Biochemist: The target is a YqeY-like protein, with this sequence: MLIKQIKSDQEDARRAKAALTATLLTTLIGEAMMVAKNDQREAPTDDEVKEVIGRFVKGIRDTRAALEKAGTPADDPRLVTLEEERLVLVRYLPQQLTEAELTSIVTGILEADAKADMKSVMSALKGKYAGQYDGKLASTIVKKALGL

The starting design is a 72-residue minibinder: QNVEDMTPEESSALALASYRAWWEAGVDFNELLDAAERSGDPERAIEDFLRAYGVPPELVEYMGMVVHALMQ

Here is the predicted structure of the unmutated complex.
């Protein structure tokens, strides 16, 4: 169970005096456990834990965007800390490809295979990158690259 | 703000704000858990500890519930 792994990692962080990780995972565990408690269950499912993590990551991303819009330099301690927080959390999620990375991958598939079509490109994506991209976004990118 | 009435997005935003307040105040998490484990009323002990560290009053009750849930 993912919640059990996160609890174990929180204990490891406390023993290692890794204060940022320990404190962040404490808050994550508490929020995830409250999801189960509000439904009168003893533990959250892996999917529920991932949803909580996703909301935390979104909040971190939104804070970073606001600081960047305000002109905050990239080496500002707040931006450095936000990236550290993101890295702690995303290790529990499947690694997601950015739109730019996904586009580059699709372009490379098309360059390597002059006979590629929608089916073959989508199959190639699924074969190597399953779970690392939004299927609708990938379909849109592939269609555009094929001129459809 | 009543926790039971919050959307998941509002709850997660409050949780992140609480984490940042906790981190910035320099709360010693090991001392906090030790105090809670020795108390007959862990949630109150956690809240009293957070108040003593100067955590904003509007976050104390929520953070207490989050930390107590961790101990379950």
């Amino acid at each position: 169970m993912l919640i059990k792994q996160i609890k174990s990692d929180q204990e490891d962080a406390r023993r290692a005096k890794a204060a940022l990780t320990a404190t962040l995972l404490t808050t994550l565990i508490g929020e995830a456990m409250m999801v189960a408690k509000n439904d009168q269950r003893e533990a959250p499912t892996d999917d529920e834990v991932k949803e909580v993590i996703g909301r935390f990551v979104k909040g971190i991303r939104d804070t970073r965007a606001a600081l960047e819009k305000a002109g905050t330099p990239a080496d500002d301690p707040r931006l450095v800390t936000l990236e550290e927080e993101r890295l702690v959390l995303v290790r529990y999620l499947p690694q997601q490809l950015t739109e730019a990375e996904l586009t580059s991958i699709v372009t490379g598939i098309l360059e390597a295979d002059a006979k590629a079509d929608m089916k073959s490109v989508m199959s190639a994506l699924k074969g190597k990158y399953a779970g690392q991209y939004d299927g609708k976004l990938a379909s849109t990118i592939v269609k555009k690259a094929l001129g459809l | 703000q009543n926790v039971e009435d919050m959307t998941p997005e509002e709850s997660s935003a409050l949780a992140l704000a609480s984490y940042r307040a906790w981190w910035e105040a320099g709360v010693d998490f090991n001392e906090l858990l030790d105090a809670a484990e020795r108390s007959g009323d862990p949630e109150r002990a956690i809240e009293d500890f957070l108040r003593a560290y100067g955590v904003p009053p509007e976050l104390v009750e929520y953070m207490g519930m989050v930390v107590h849930a961790l101990m379950q």

How does it sit on the target?

Structural biologist: The structures and binding changes here all come from computation, and none has been observed experimentally. The binder lies against a helical surface. Its first helix runs from target R55 and F56 past T27 to A19 and L20, with binder Y19 and R20 reaching target E85. Its second helix meets target R14 and T26, while its fourth covers the target stretch from T26 to M34.

Biochemist: The first round is L70->A. What happens?

Structural biologist: L70, in the fourth helix, rests against target T26 and I29. The substitution is predicted to improve binding greatly and is carried forward. Alanine keeps both contacts, while binder F29 gains target A22 and T23, and binder M63 reaches target T27. The smaller side chain probably lets the helices settle closer.

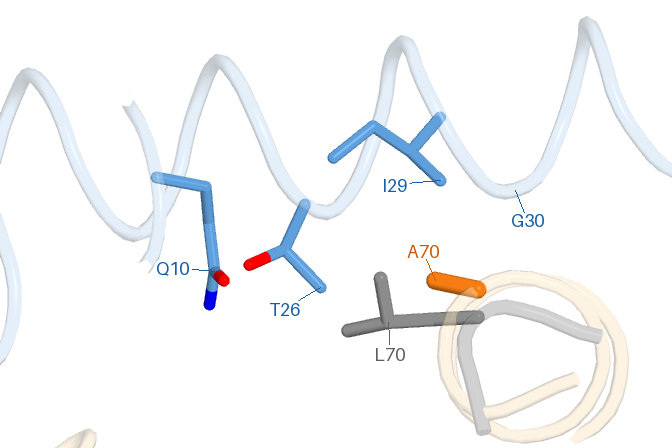
L70->A, with the old side chain gray, the new one orange, and target Q10, T26, I29 and G30 blue. Here and below, any dashes link polar atoms that lie close in one sampled model; some don't hold up in repeat predictions, and the text doesn't count them.

Biochemist: What about adding S11->K/F29->M?

Structural biologist: S11, in the first helix, hydrogen-bonds to target E31, and F29, in the second, touches target R14, A22, T23 and T26. The pair comes out behind in the prediction and is dropped. Lysine forms no salt bridge to replace the hydrogen bond, and methionine retains only target T23 and T26. Either change could contribute.

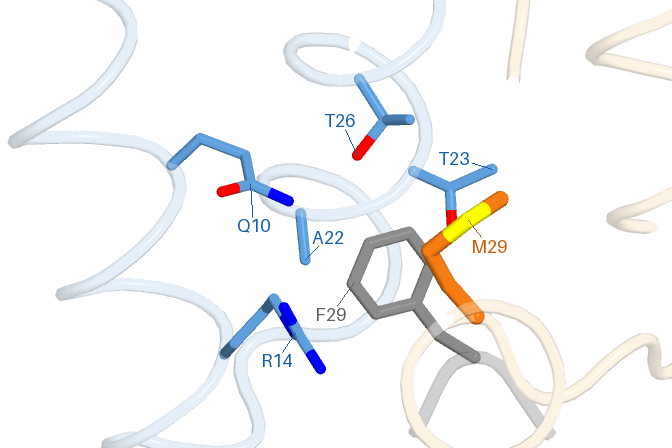
F29->M beside target Q10, R14, A22, T23 and T26.

Biochemist: How does W23->M fare?

Structural biologist: W23, in the first helix, lies on target A19 and L20. Predicted binding is about the same, so tryptophan stays. Methionine keeps those partners and adds target T23, but packing lost elsewhere may offset that.

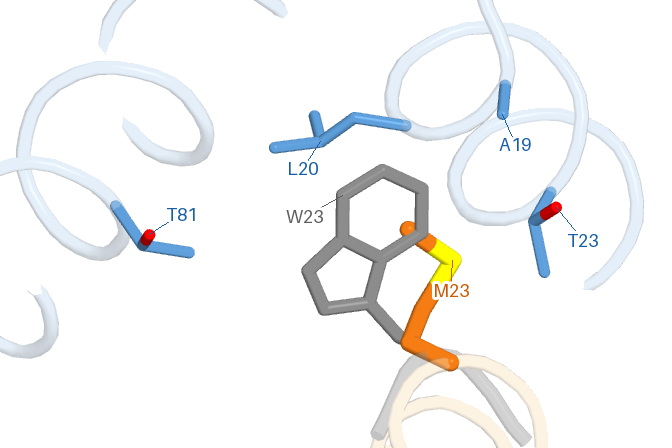
W23->M near target A19, L20, T23 and T81.

Biochemist: And S12->D/A69->G?

Structural biologist: S12 hydrogen-bonds to target R55 and nestles against it and F56; A69, in the fourth helix, touches target G30 and M34. This variant is predicted to bind far worse and is discarded. Aspartate makes a salt bridge with target R55 but sits near the like charge of target E31, and binder P8 and N30 lose hydrogen bonds. Glycine gives up alanine's packing and generally destabilizes helices. Both are plausible causes.

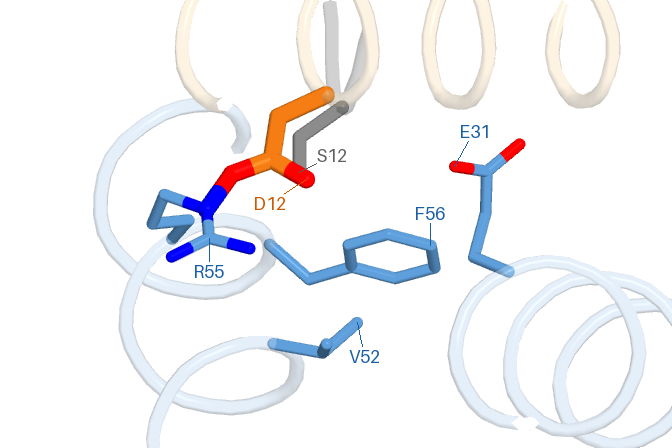
S12->D among target E31, V52, R55 and F56.

Biochemist: What does the combination W23->M/F29->M do?

Structural biologist: The two aromatics cover target A19 and L20, and target R14, A22, T23 and T26, respectively. The pair comes out ahead in the prediction and becomes the best design so far. The methionines preserve those contacts, and M23 adds target T23. Since W23->M alone changed little, F29->M appears to help, at least beside M23. Flexible side chains may fit together better around target T23.

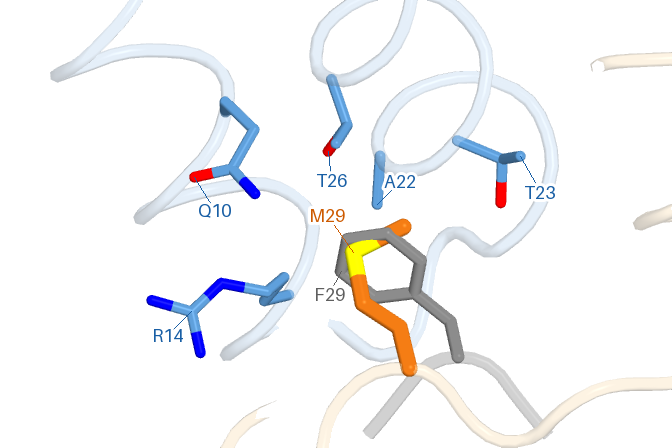
F29->M with target Q10, R14, A22, T23 and T26.

Biochemist: From there, what about M23->L?

Structural biologist: M23 spans target A19, L20 and T23. Leucine is predicted to impair binding, so methionine remains. The contact with target T23 disappears, which suggests that the shorter, branched side chain lacks the reach and offers little in exchange.

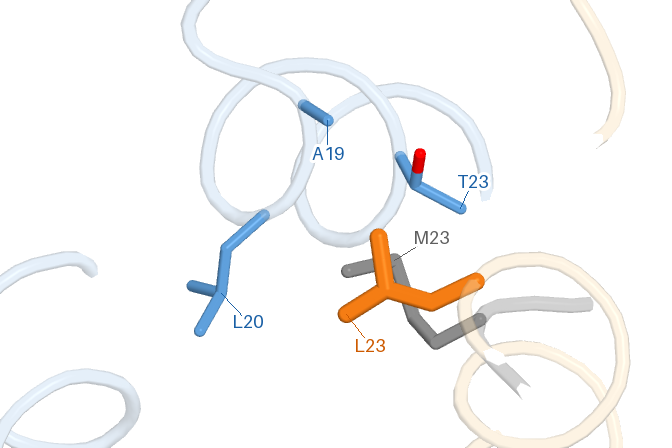
M23->L against target A19, L20 and T23.

Biochemist: What follows from R20->N/W22->N?

Structural biologist: In the first helix, R20 forms a salt bridge with target E85 and W22 leans on target T23. The prediction is essentially unchanged, and the pair is not kept. Both asparagines only graze those partners, but binder N30 engages target R14 more fully and binder D34 forms a salt bridge with it, possibly compensating.

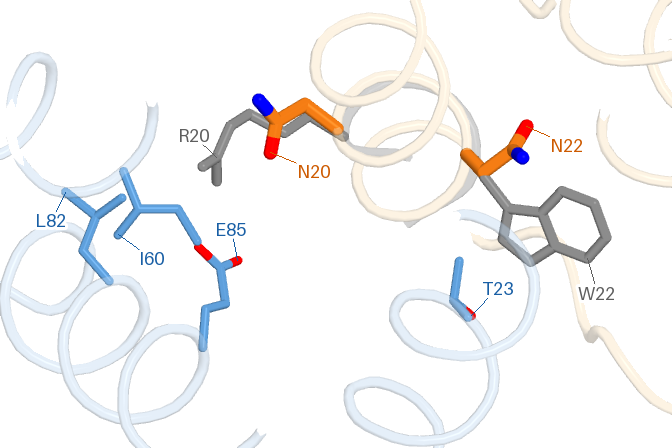
R20->N/W22->N with target T23, I60, L82 and E85.

Biochemist: How about Y19->W/V66->M?

Structural biologist: Y19 lies across target T23, L24 and T27 and hydrogen-bonds to target E85. V66, in the fourth helix, meets target T27 and G30. The variant comes out far behind in the prediction and is dropped. Both new residues lose target T27, although tryptophan keeps the hydrogen bond and methionine reaches target E31. Binder S12 and A15 lose contacts too, so the added bulk may lever the first helix away.

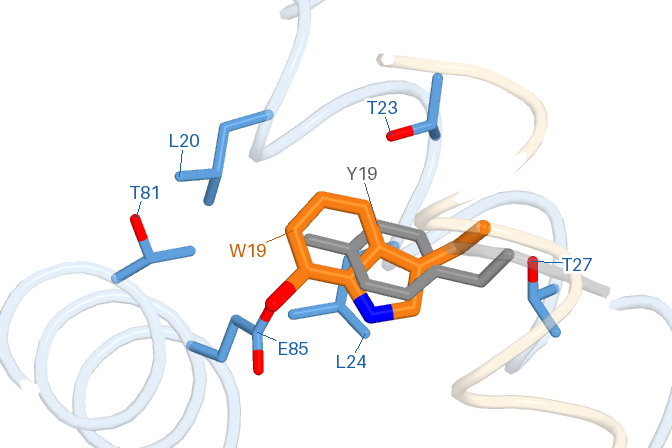
Y19->W among target L20, T23, L24, T27, T81 and E85.

Biochemist: And Y19->S/V66->L, at the same positions?

Structural biologist: The starting point is again tyrosine and valine flanking target T27. This pair is predicted to bind worse, so both stay. Leucine touches target T27, G30, E31 and M34, but serine scarcely reaches the surface that the ring covered and loses target E85. The missing ring is the likelier cause, though it is not isolated.

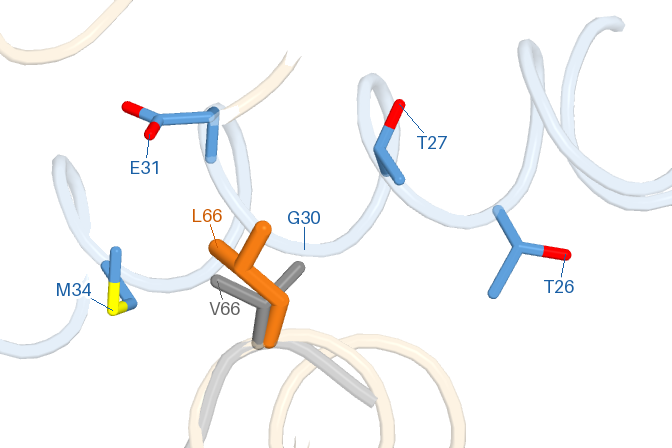
V66->L beside target T26, T27, G30, E31 and M34.

Biochemist: What does S18->G/W22->M give?

Structural biologist: S18 has no lasting contact with the target, and W22 touches target T23. Together the substitutions are predicted to improve binding, giving a new best design so far. Methionine keeps that contact, binder N30 gains a hydrogen bond to the backbone of target R14, and binder Y62 settles against target E31, although binder S11 loses its bond there. A small repositioning may be responsible, but neither substitution can be credited alone.

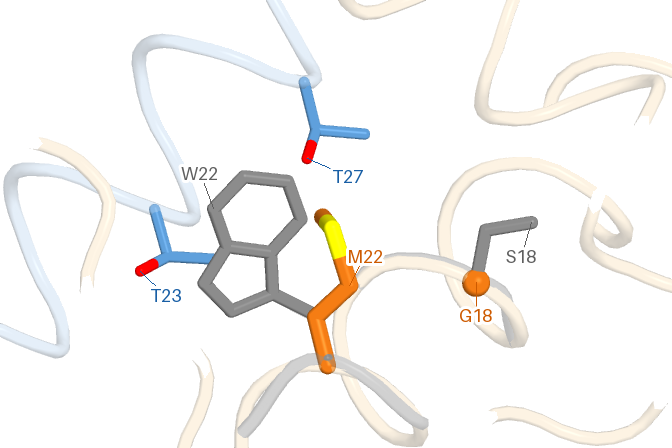
S18->G/W22->M near target T23 and T27.

Biochemist: What about M29->L on that design?

Structural biologist: M29 now sits on target A22, T23 and T26. Leucine comes out level in the prediction and is not adopted. It trades target T23 for R14, apparently an even exchange between similar hydrophobic residues.

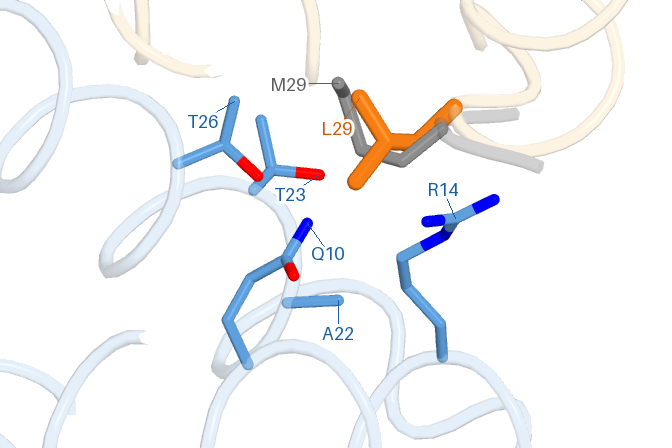
M29->L among target Q10, R14, A22, T23 and T26.

Biochemist: And E9->Y/M63->Q?

Structural biologist: E9, early in the first helix, lies along target R55, while M63, in the fourth, just brushes target T27. Predicted binding hardly moves, and neither is retained. Tyrosine adds target K58 and glutamine hydrogen-bonds to target T27, but binder A15 and V66 lose some packing, perhaps cancelling the gains.

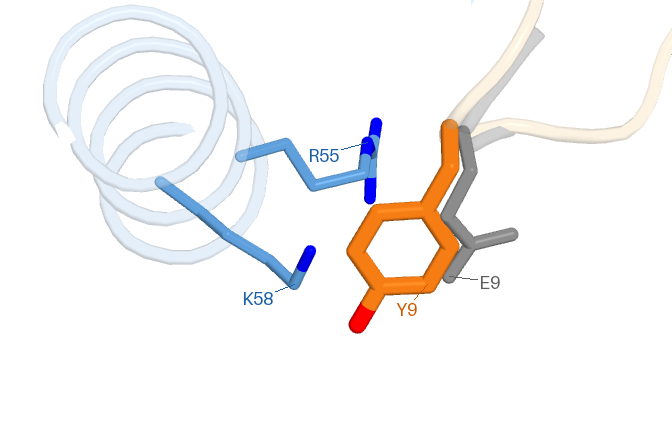
E9->Y alongside target R55 and K58.

Biochemist: How does Y62->Q/M65->Q compare?

Structural biologist: Both are in the fourth helix. Y62 hydrogen-bonds to target E31 and covers target M34, which M65 only skims. The variant is predicted to bind about equally well and is set aside. Q62 largely lets go, but Q65 takes up target M34, and binder S11 and S12 bond to target E31. Other residues seem able to stand in for the tyrosine.

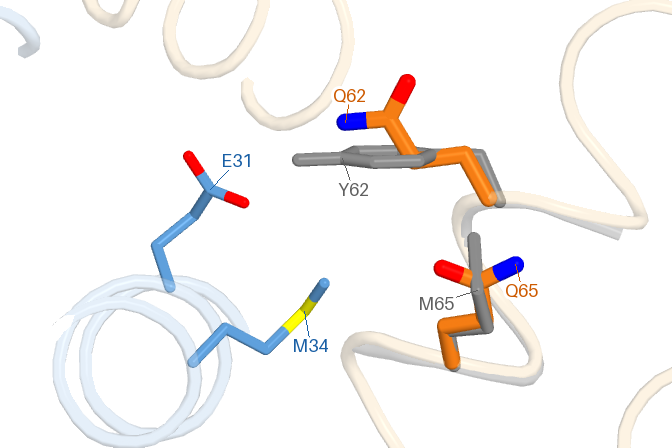
Y62->Q/M65->Q facing target E31 and M34.

Biochemist: What happens with E9->R/Y19->F?

Structural biologist: E9 touches target R55, and Y19 offers both its ring and a hydrogen bond to target E85. The prediction shows no real change, so the best design so far stands. Arginine lands near the like charge of target K58. Phenylalanine loses the hydrogen bond but keeps all the ring's packing, suggesting that the ring matters more than the hydroxyl.

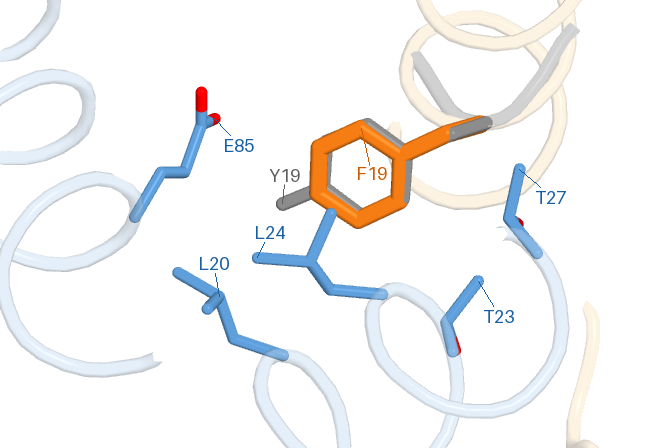
Y19->F among target L20, T23, L24, T27 and E85.

Biochemist: And M23->Q/N30->F?

Structural biologist: M23 covers target A19, L20 and T23, and N30, in the second helix, hydrogen-bonds to target R14. This round is a predicted tie, and nothing carries forward. Glutamine gives up methionine's packing, while phenylalanine swaps hydrogen bonds for contact with target R14, K17, A19 and A22. A gain at one position may mask a loss at the other.

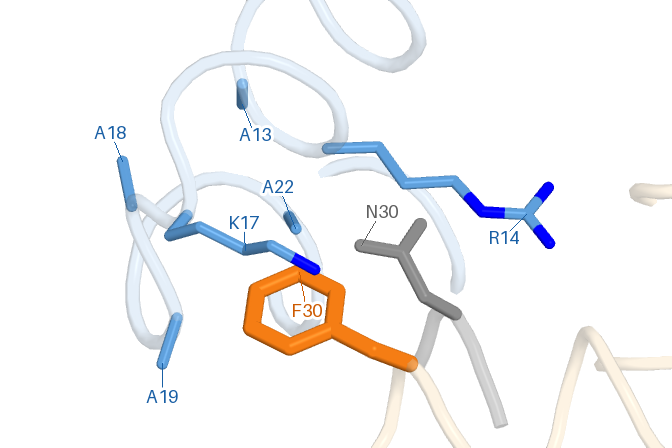
N30->F near target A13, R14, K17, A18, A19 and A22.

Biochemist: What about S11->R/V66->T?

Structural biologist: S11 now makes only glancing contact with target E31, and V66 rests on target T27, G30 and M34. Binding is predicted to stay much the same, so the pair is left out. Arginine also hardly engages target E31. Threonine, shaped like valine, hydrogen-bonds to that glutamate but loses target M34, plausibly a balanced trade.

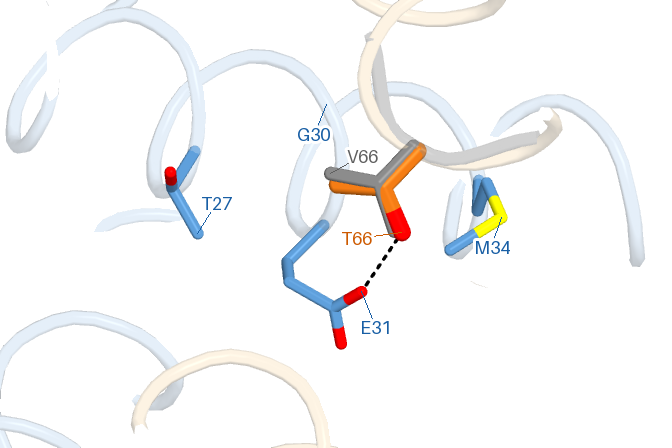
V66->T beside target T27, G30, E31 and M34.

Biochemist: How does R20->Y/M29->L do?

Structural biologist: R20 pairs with the charge of target E85, and M29 touches target A22, T23 and T26. The variant draws level in the prediction and is not kept. Tyrosine lies against target E85 and hydrogen-bonds to it, while leucine again exchanges target T23 for R14. The salt bridge appears replaceable.

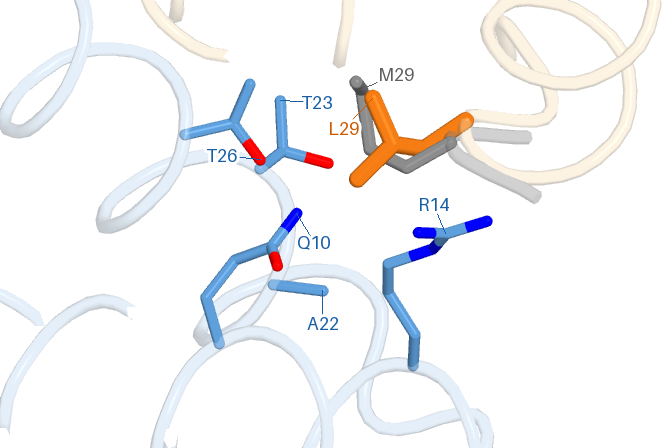
M29->L with target Q10, R14, A22, T23 and T26.

Biochemist: And A15->S?

Structural biologist: A15, in the first helix, is tucked against target E31 and F56. Serine leaves predicted binding about where it was, so alanine stays. It keeps both contacts and hydrogen-bonds to target E31, but binder Y62 loses its packing there. The cost of stripping water from the hydroxyl may also offset the new bond.

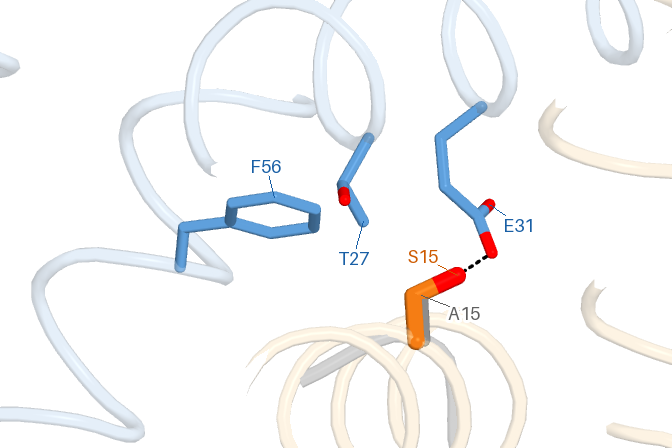
A15->S near target T27, E31 and F56.

Biochemist: Which design is best overall?

Structural biologist: The one carrying S18->G/W22->M/W23->M/F29->M/L70->A. It is predicted to bind far better than the start, with a confidently modelled interface. Its sequence is: QNVEDMTPEESSALALAGYRAMMEAGVDMNELLDAAERSGDPERAIEDFLRAYGVPPELVEYMGMVVHAAMQ

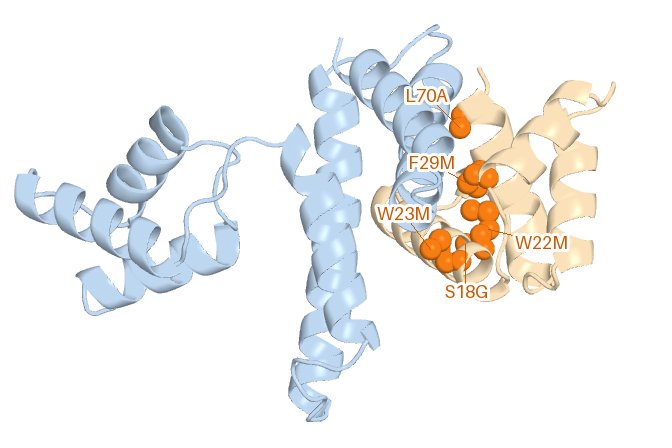
The final complex, with the target pale blue, the binder pale orange and side chains that differ from the start as orange spheres.

Biochemist: So what does this target want from a binder?

Structural biologist: The predictions favor a close fit with modest side chains. The clearest preference is alanine over leucine at binder position 70, against target T26 and I29. Around target T23 they favor methionines at binder positions 22, 23 and 29, the first judged only together with G18. Leucine serves at 29 but falls short at 23.

Binder position 19 appears to need a tyrosine or phenylalanine ring over target T23, L24 and T27. Compact residues at binder positions 12, 15, 66 and 69 line the surface formed by target G30, E31, M34, R55 and F56. The polar contacts of binder R20, N30 and Y62 look exchangeable, and extra hydrogen bonds bring no reliable predicted gain.

The predictions argue against extra bulk at binder positions 19 and 66 together, and against removing the ring at 19. They also disfavor aspartate at 12, close to target E31, combined with glycine at 69. These warnings come from paired substitutions, so each residue's share remains uncertain.